Designing a minibinder against a DUF4926 protein

The target is a DUF4926 domain-containing protein from Pseudomonadota.

Target sequence: MDAKLPPRPSPMDAVALLSERPADKLARGQVGTVVETLDEATALVEFSDDNGEAYAIVPVALTDLMVLRYARLAAE

Starting binder: MEEIMRGLAKDFLKELKKEASLLFFGPEGIVIEFEARLENGELVLEGRIVSEVKSEEARELAELVIENFARFFEKMVEKAVKEILASQ

The two are predicted to dock like this:
Amino acid sequence: MDAKLPPRPSPMDAVALLSERPADKLARGQVGTVVETLDEATALVEFSDDNGEAYAIVPVALTDLMVLRYARLAAE
Amino acid sequence: MEEIMRGLAKDFLKELKKEASLLFFGPEGIVIEFEARLENGELVLEGRIVSEVKSEEARELAELVIENFARFFEKMVEKAVKEILASQ
Repeated sequence: MDAKLPPRPSPMDAVALLSERPADKLARGQVGTVVETLDEATALVEFSDDNGEAYAIVPVALTDLMVLRYARLAAE
Repeated sequence: MEEIMRGLAKDFLKELKKEASLLFFGPEGIVIEFEARLENGELVLEGRIVSEVKSEEARELAELVIENFARFFEKMVEKAVKEILASQ
């Protein structure tokens, strides 16, 4: 039972970097959006600049990401 | 234009308050919850840590994520509004 692993990100999920990536000019805690899942260990993540334009689109290991998970409070 | 943006922000706040929380799940079991509100006609996201904090490193990372996500979300709302206006 591997419930302690982070959820697998899906396209359009918000994610955040756990560590900086200086070669890509990306900072620790920087937020991006998942474009695609490349495999079980890697996602393609897009980071945008202040104008909403794609700043960087880079493959990122899932172990370097914090994943936003929606939780709905109202159940029907 | 600003009235349209405020209207969209109000609708978005209604959805967040009414039916959903935005949660980030981080290392060491850390959980961040975001709450949205309207301040002076602008959407503001405020995040807080709602789980046990086991290390100062995890707390510092969570605080960075809180700040970055609020800015990211505000830009996403602005982009969505611009796309709606451009289609008219």

Every structure and outcome here is a computational prediction, with nothing measured in a lab.

Problem: What do F69N and F72I, in the binder's second helix, do to predicted binding?

Solution: It is greatly improved, making this the best design so far. Binder Phe69 lay against target Val31 and Leu68, whereas Asn69 hydrogen-bonds to the backbone of target Gly29 and Val31, plausibly satisfying polar groups that a phenyl ring cannot. Binder residue 72 moves from target Val31 to Ser48 and Asp49. The whole binder shifts too, changing its strand pairing and gaining a salt bridge from its Asp11 to target Arg72, so neither mutation earns sole credit.

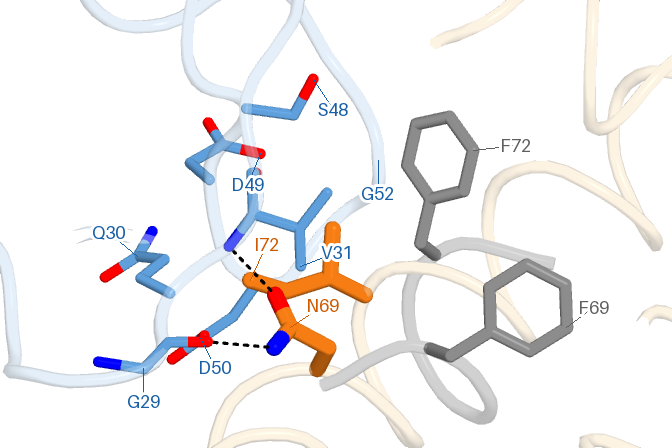
F69N and F72I near target Gly29, Val31, Ser48 and Asp49, with old side chains in gray overlaid on the new pose, new ones in orange and target residues in blue. In every panel, a dashed line is a polar contact in that particular model; the description keeps to bonds found in a majority of the models.

Problem: How do L64G and I72R fare in the same helix?

Solution: The variant ranks worse. Binder Leu64 rested on target Arg28, which glycine hardly reaches. Binder Arg72 meets target Asp49, Asp50 and the Val31 backbone, but the salt bridge from binder Lys79 to target Glu53 disappears. These losses, or glycine's tendency to loosen helices, may outweigh the gains.

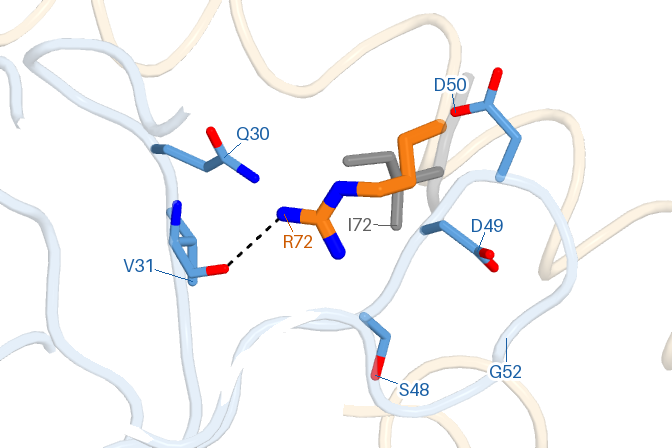
I72R beside target Val31, Asp49 and Asp50.

Problem: What happens with L22F and L23P in the binder's first strand?

Solution: Predicted affinity is far lower, and the binder cannot be placed reliably. Its Leu22 touched target Tyr70 and Arg72, while its Leu23 paired backbones with target Ala71. Proline has no amide hydrogen and suits strands poorly, so disrupted pairing is a likely cause.

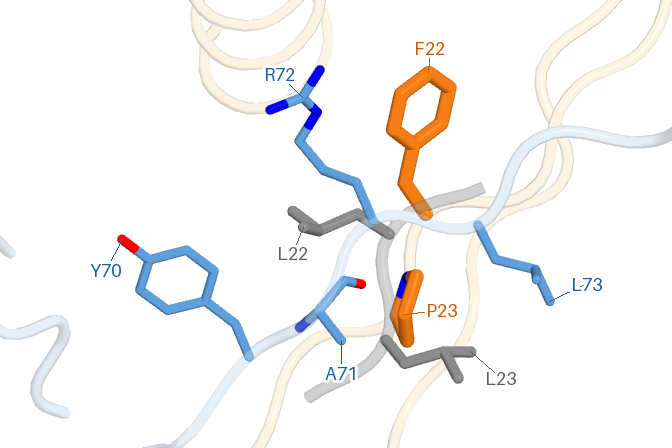
L22F and L23P overlaid on the earlier pose, along target Tyr70 to Leu73.

Problem: What is the effect of V65T and M76H in the second helix?

Solution: The predicted effect is strongly negative, with no dependable bound structure. Binder Val65 and Met76 covered target Gly29 and Gly52, respectively. Both replacements are more polar and may fit less well against these glycines.

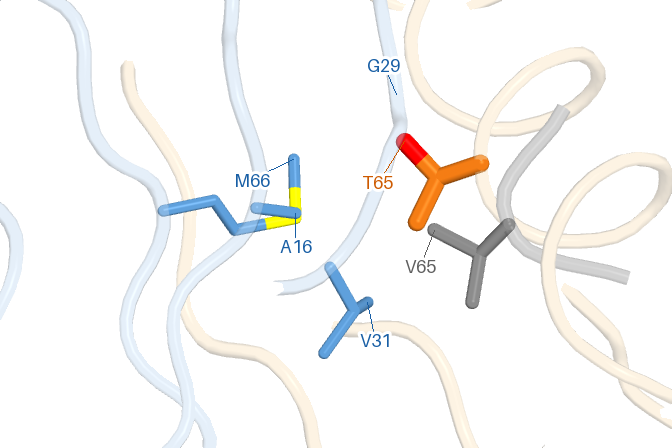
V65T among target Ala16, Gly29, Val31 and Met66.

Problem: Where does a variant with D11L in the first helix and F24L in the first strand rank?

Solution: It ranks far worse, and its placement is uncertain. Binder Leu11 cannot keep the salt bridge to target Arg72, and binder Leu24 lacks the ring that lay against target Leu68 and Tyr70. Either loss could be responsible.

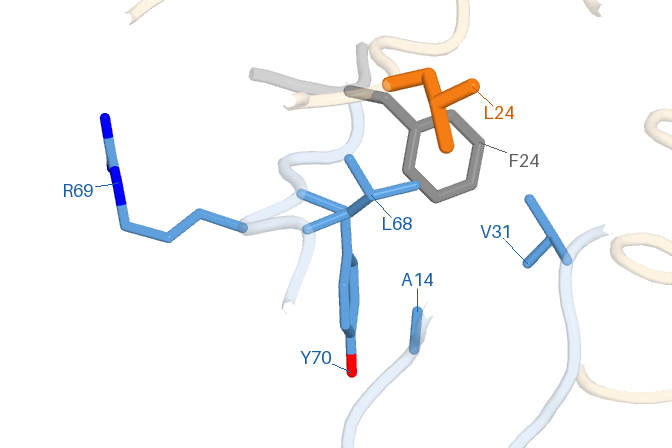
F24L overlaid on the earlier pose, near target Ala14, Leu68 and Tyr70.

Problem: What about P27D in the first strand with V65I in the second helix?

Solution: Predicted binding is sharply reduced, and no convincing complex emerges. Binder Pro27 sat against target Met66, and binder Val65 against target Gly29. A charged aspartate beside the greasy methionine looks like the more disruptive change.

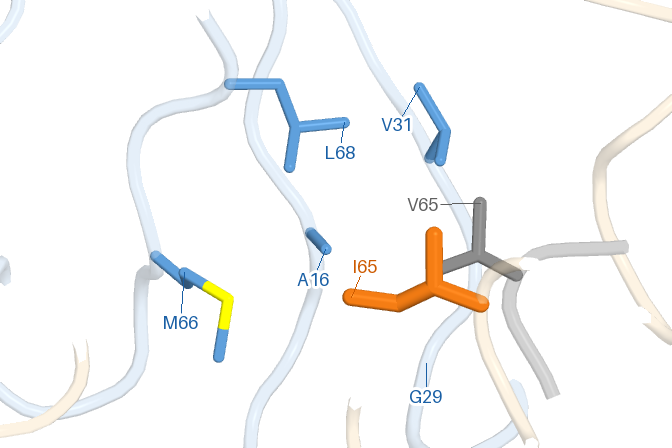
V65I near target Ala16, Gly29 and Met66.

Problem: How does the first strand take A20L and L23I?

Solution: This variant is predicted to bind far worse. Binder Ala20 only grazed target Leu73, while Leu20 reaches target Arg72 and Ala74. Binder Ile23 keeps the pairing with target Ala71 and adds contact with Leu73. However, binder Gly7 and Leu22 let go of target Arg72, and binder Met1 leaves target Ala14, so the new packing may displace more useful interactions.

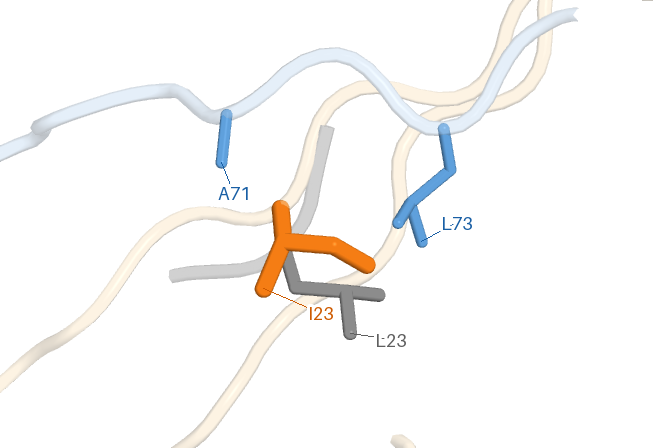
L23I beside target Ala71 and Leu73, with the old binder overlaid on the new pose.

Problem: What follows from M1R at the binder's N-terminus and F25L in its first strand?

Solution: Predicted affinity is much lower, with no trustworthy pose. Binder Met1 nestled against target Ala14 and Val31, a nonpolar patch that probably suits arginine poorly. Binder Phe25 paired backbones with target Arg69 and spread across Arg69 to Ala71, a surface leucine may cover less fully.

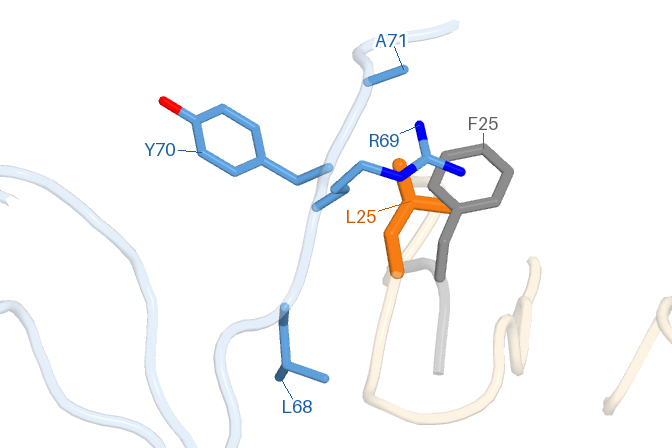
F25L overlaid on the earlier pose, along target Leu68 to Ala71.

Problem: How do N68Y and K75S in the second helix compare?

Solution: The predicted effect is negative. Binder Asn68 hydrogen-bonded to the backbone of target Arg28, while Tyr68 instead leans on target Ala27 and Gln30. Binder Ser75 retains lysine's contact with target Asn51 and bonds to the Asp50 backbone, apparently without making up the difference.

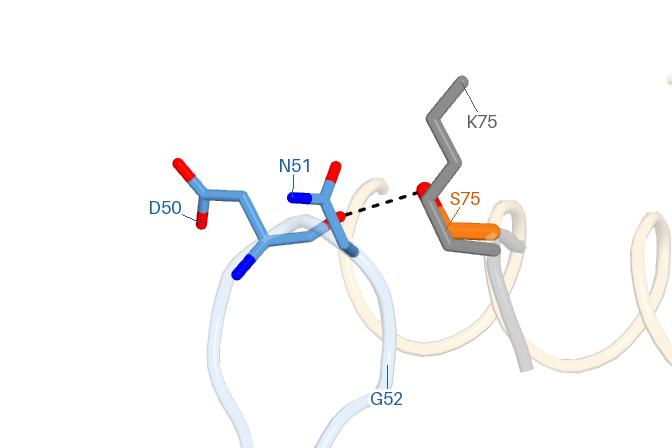
K75S beside target Asp50, Asn51 and Gly52.

Problem: What if F24L in the first strand accompanies N69Q in the second helix?

Solution: The pair ranks far worse, leaving the binding geometry unresolved. The binder again loses its ring against target Leu68 and Tyr70. Glutamine keeps the amide of binder Asn69, but its extra length may misalign the bonds to target Gly29 and Val31.

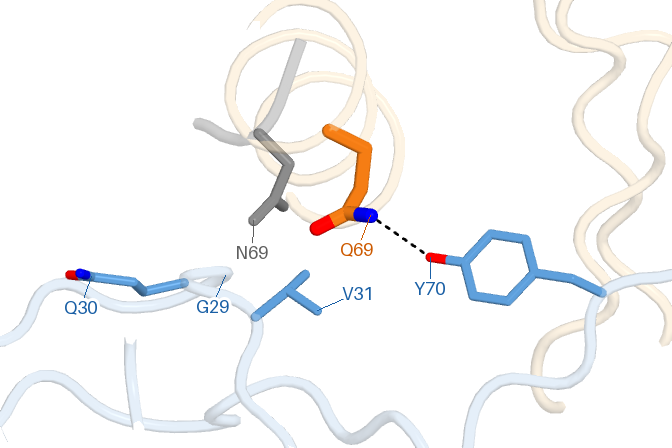
N69Q near target Gly29, Gln30 and Val31.

Problem: What comes of E15S in a binder loop together with V65I in the second helix?

Solution: Predicted affinity is higher, and this becomes the best design so far. Binder Glu15 touched target Ala74 and Ala75 but sat near the like-charged Glu76, so serine, which only brushes that glutamate, probably eases repulsion. Binder Ile65 keeps target Gly29 and also reaches Ala16. This points to P27D as the earlier liability, although V65I is never tested alone.

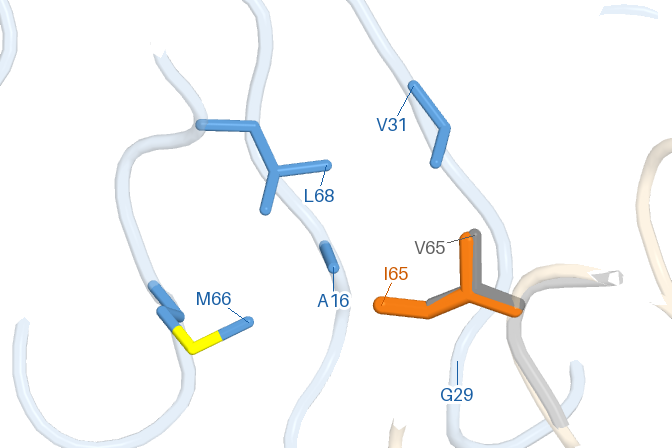
V65I with target Ala16, Gly29, Val31 and Leu68.

Problem: What do I4V in the first helix and N69W in the second do?

Solution: Predicted binding is greatly reduced, and no clear pose is found. Valine shortens the binder side chain that met target Tyr70. Bulky tryptophan is unlikely to reproduce asparagine's hydrogen bonds to target Gly29 and Val31.

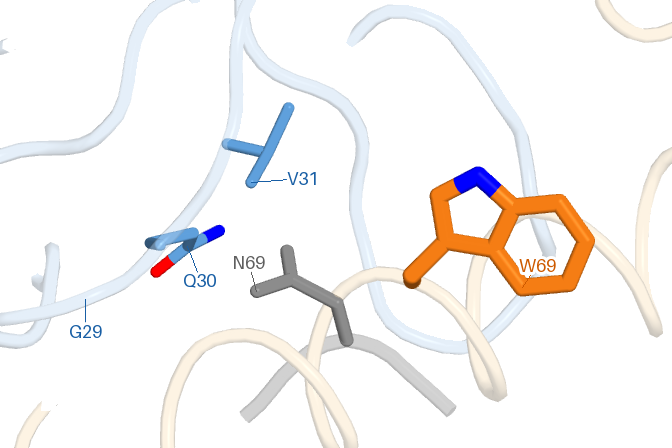
N69W overlaid on the earlier pose, by target Gly29, Gln30 and Val31.

Problem: And I4M in the first helix with L22K in the first strand?

Solution: The variant is predicted to bind much worse, without a reliable placement. Binder Ile4 and Leu22 both touched target Tyr70, and Leu22 also met target Arg72. Lysine could repel that arginine, though the more flexible methionine may contribute.

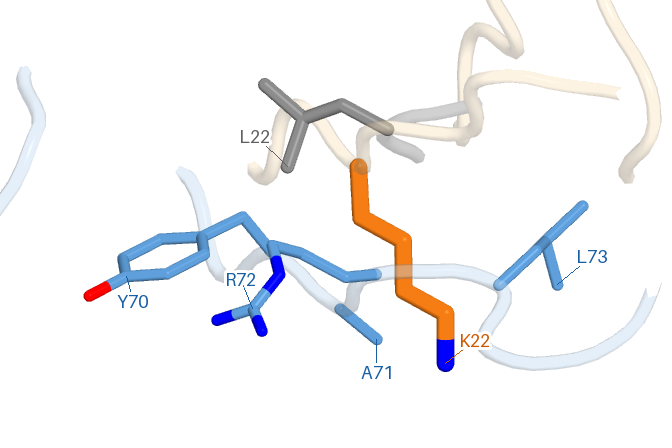
L22K overlaid on the earlier pose, near target Tyr70 and Arg72.

Problem: How do F24E in the first strand and M76H in the second helix perform?

Solution: They rank far worse, and the complex is poorly defined. Glutamate puts a charge where binder Phe24 met target Leu68 and Tyr70, which is probably costly to bury. Histidine again replaces the binder methionine over target Gly52, so the blame cannot be separated.

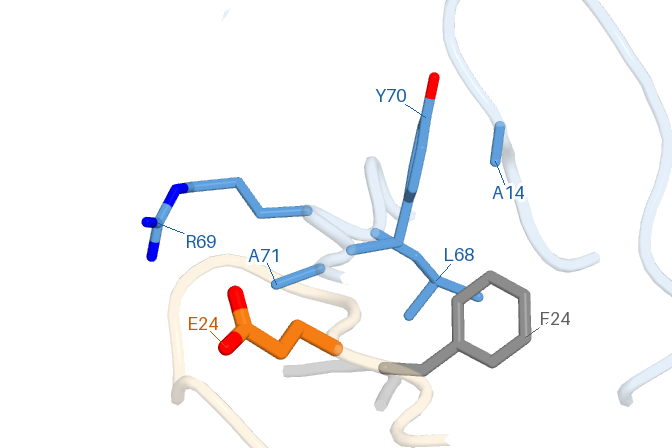
F24E overlaid on the earlier pose, among target Ala14, Leu68 and Tyr70.

Problem: What results from E3F in the first helix and L22I in the first strand?

Solution: Predicted binding is improved, and both mutations are kept. Binder Glu3 had no consistent partner, whereas Phe3 lies against target Met12, plausibly extending the hydrophobic interface. Binder Ile22 preserves leucine's contacts with target Tyr70 and Arg72. Elsewhere, binder Ile30 gains target Met66 and binder Leu61 gains target Arg28, while binder Phe25 loses target Ala71.

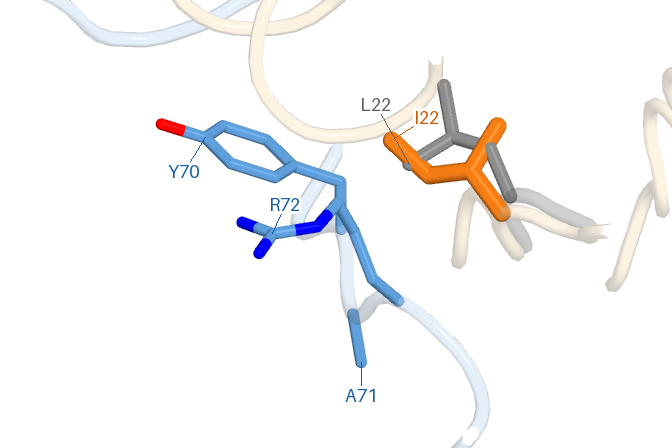
L22I beside target Tyr70, Ala71 and Arg72.

Problem: Where do I22M in the first strand and F73N in the second helix leave the design?

Solution: Its predicted affinity is far lower, with no credible pose. Binder Ile22 rested on target Tyr70 and Arg72, and binder Phe73 on target Val31. Asparagine gives up that nonpolar cover, and methionine may support the strand less well.

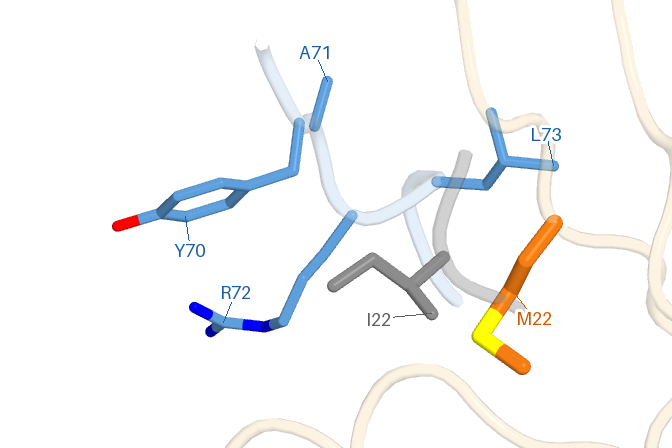
I22M overlaid on the earlier pose, along target Tyr70 to Leu73.

The best design overall carries E3F, E15S, L22I, V65I, F69N and F72I. It ranks far better than the start, and its interface is predicted with confidence.

Final binder: MEFIMRGLAKDFLKSLKKEASILFFGPEGIVIEFEARLENGELVLEGRIVSEVKSEEARELAELIIENNARIFEKMVEKAVKEILASQ

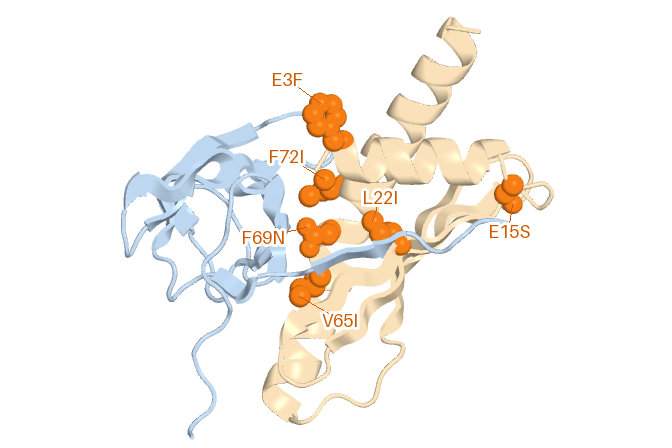
The final complex, with the target in pale blue, the binder in pale orange and side chains that differ from the start as orange spheres.

Because the mutations come in pairs, lessons about single positions are inferences. The predictions favor a binder strand whose Ser21, Leu23 and Phe25 pair backbones with target Leu73, Ala71 and Arg69. Along that strand they favor a branched hydrophobe at 22 and phenylalanines at 24 and 25. From the binder's N-terminal end, nonpolar Met1, Phe3 and Ile4 cover target Ala14, Met12 and Tyr70, while binder Asp11 complements target Arg72.

On the binder's second helix, the predictions favor short amides at 68 and 69 to hydrogen-bond with the target backbone at Arg28, Gly29 and Val31, surrounded by hydrophobic binder residues at 64, 65, 72, 73 and 76. They disfavor proline at binder position 23, longer or bulkier replacements for those asparagines, polar or charged groups at the nonpolar contacts, and probably an acidic side chain near target Glu76.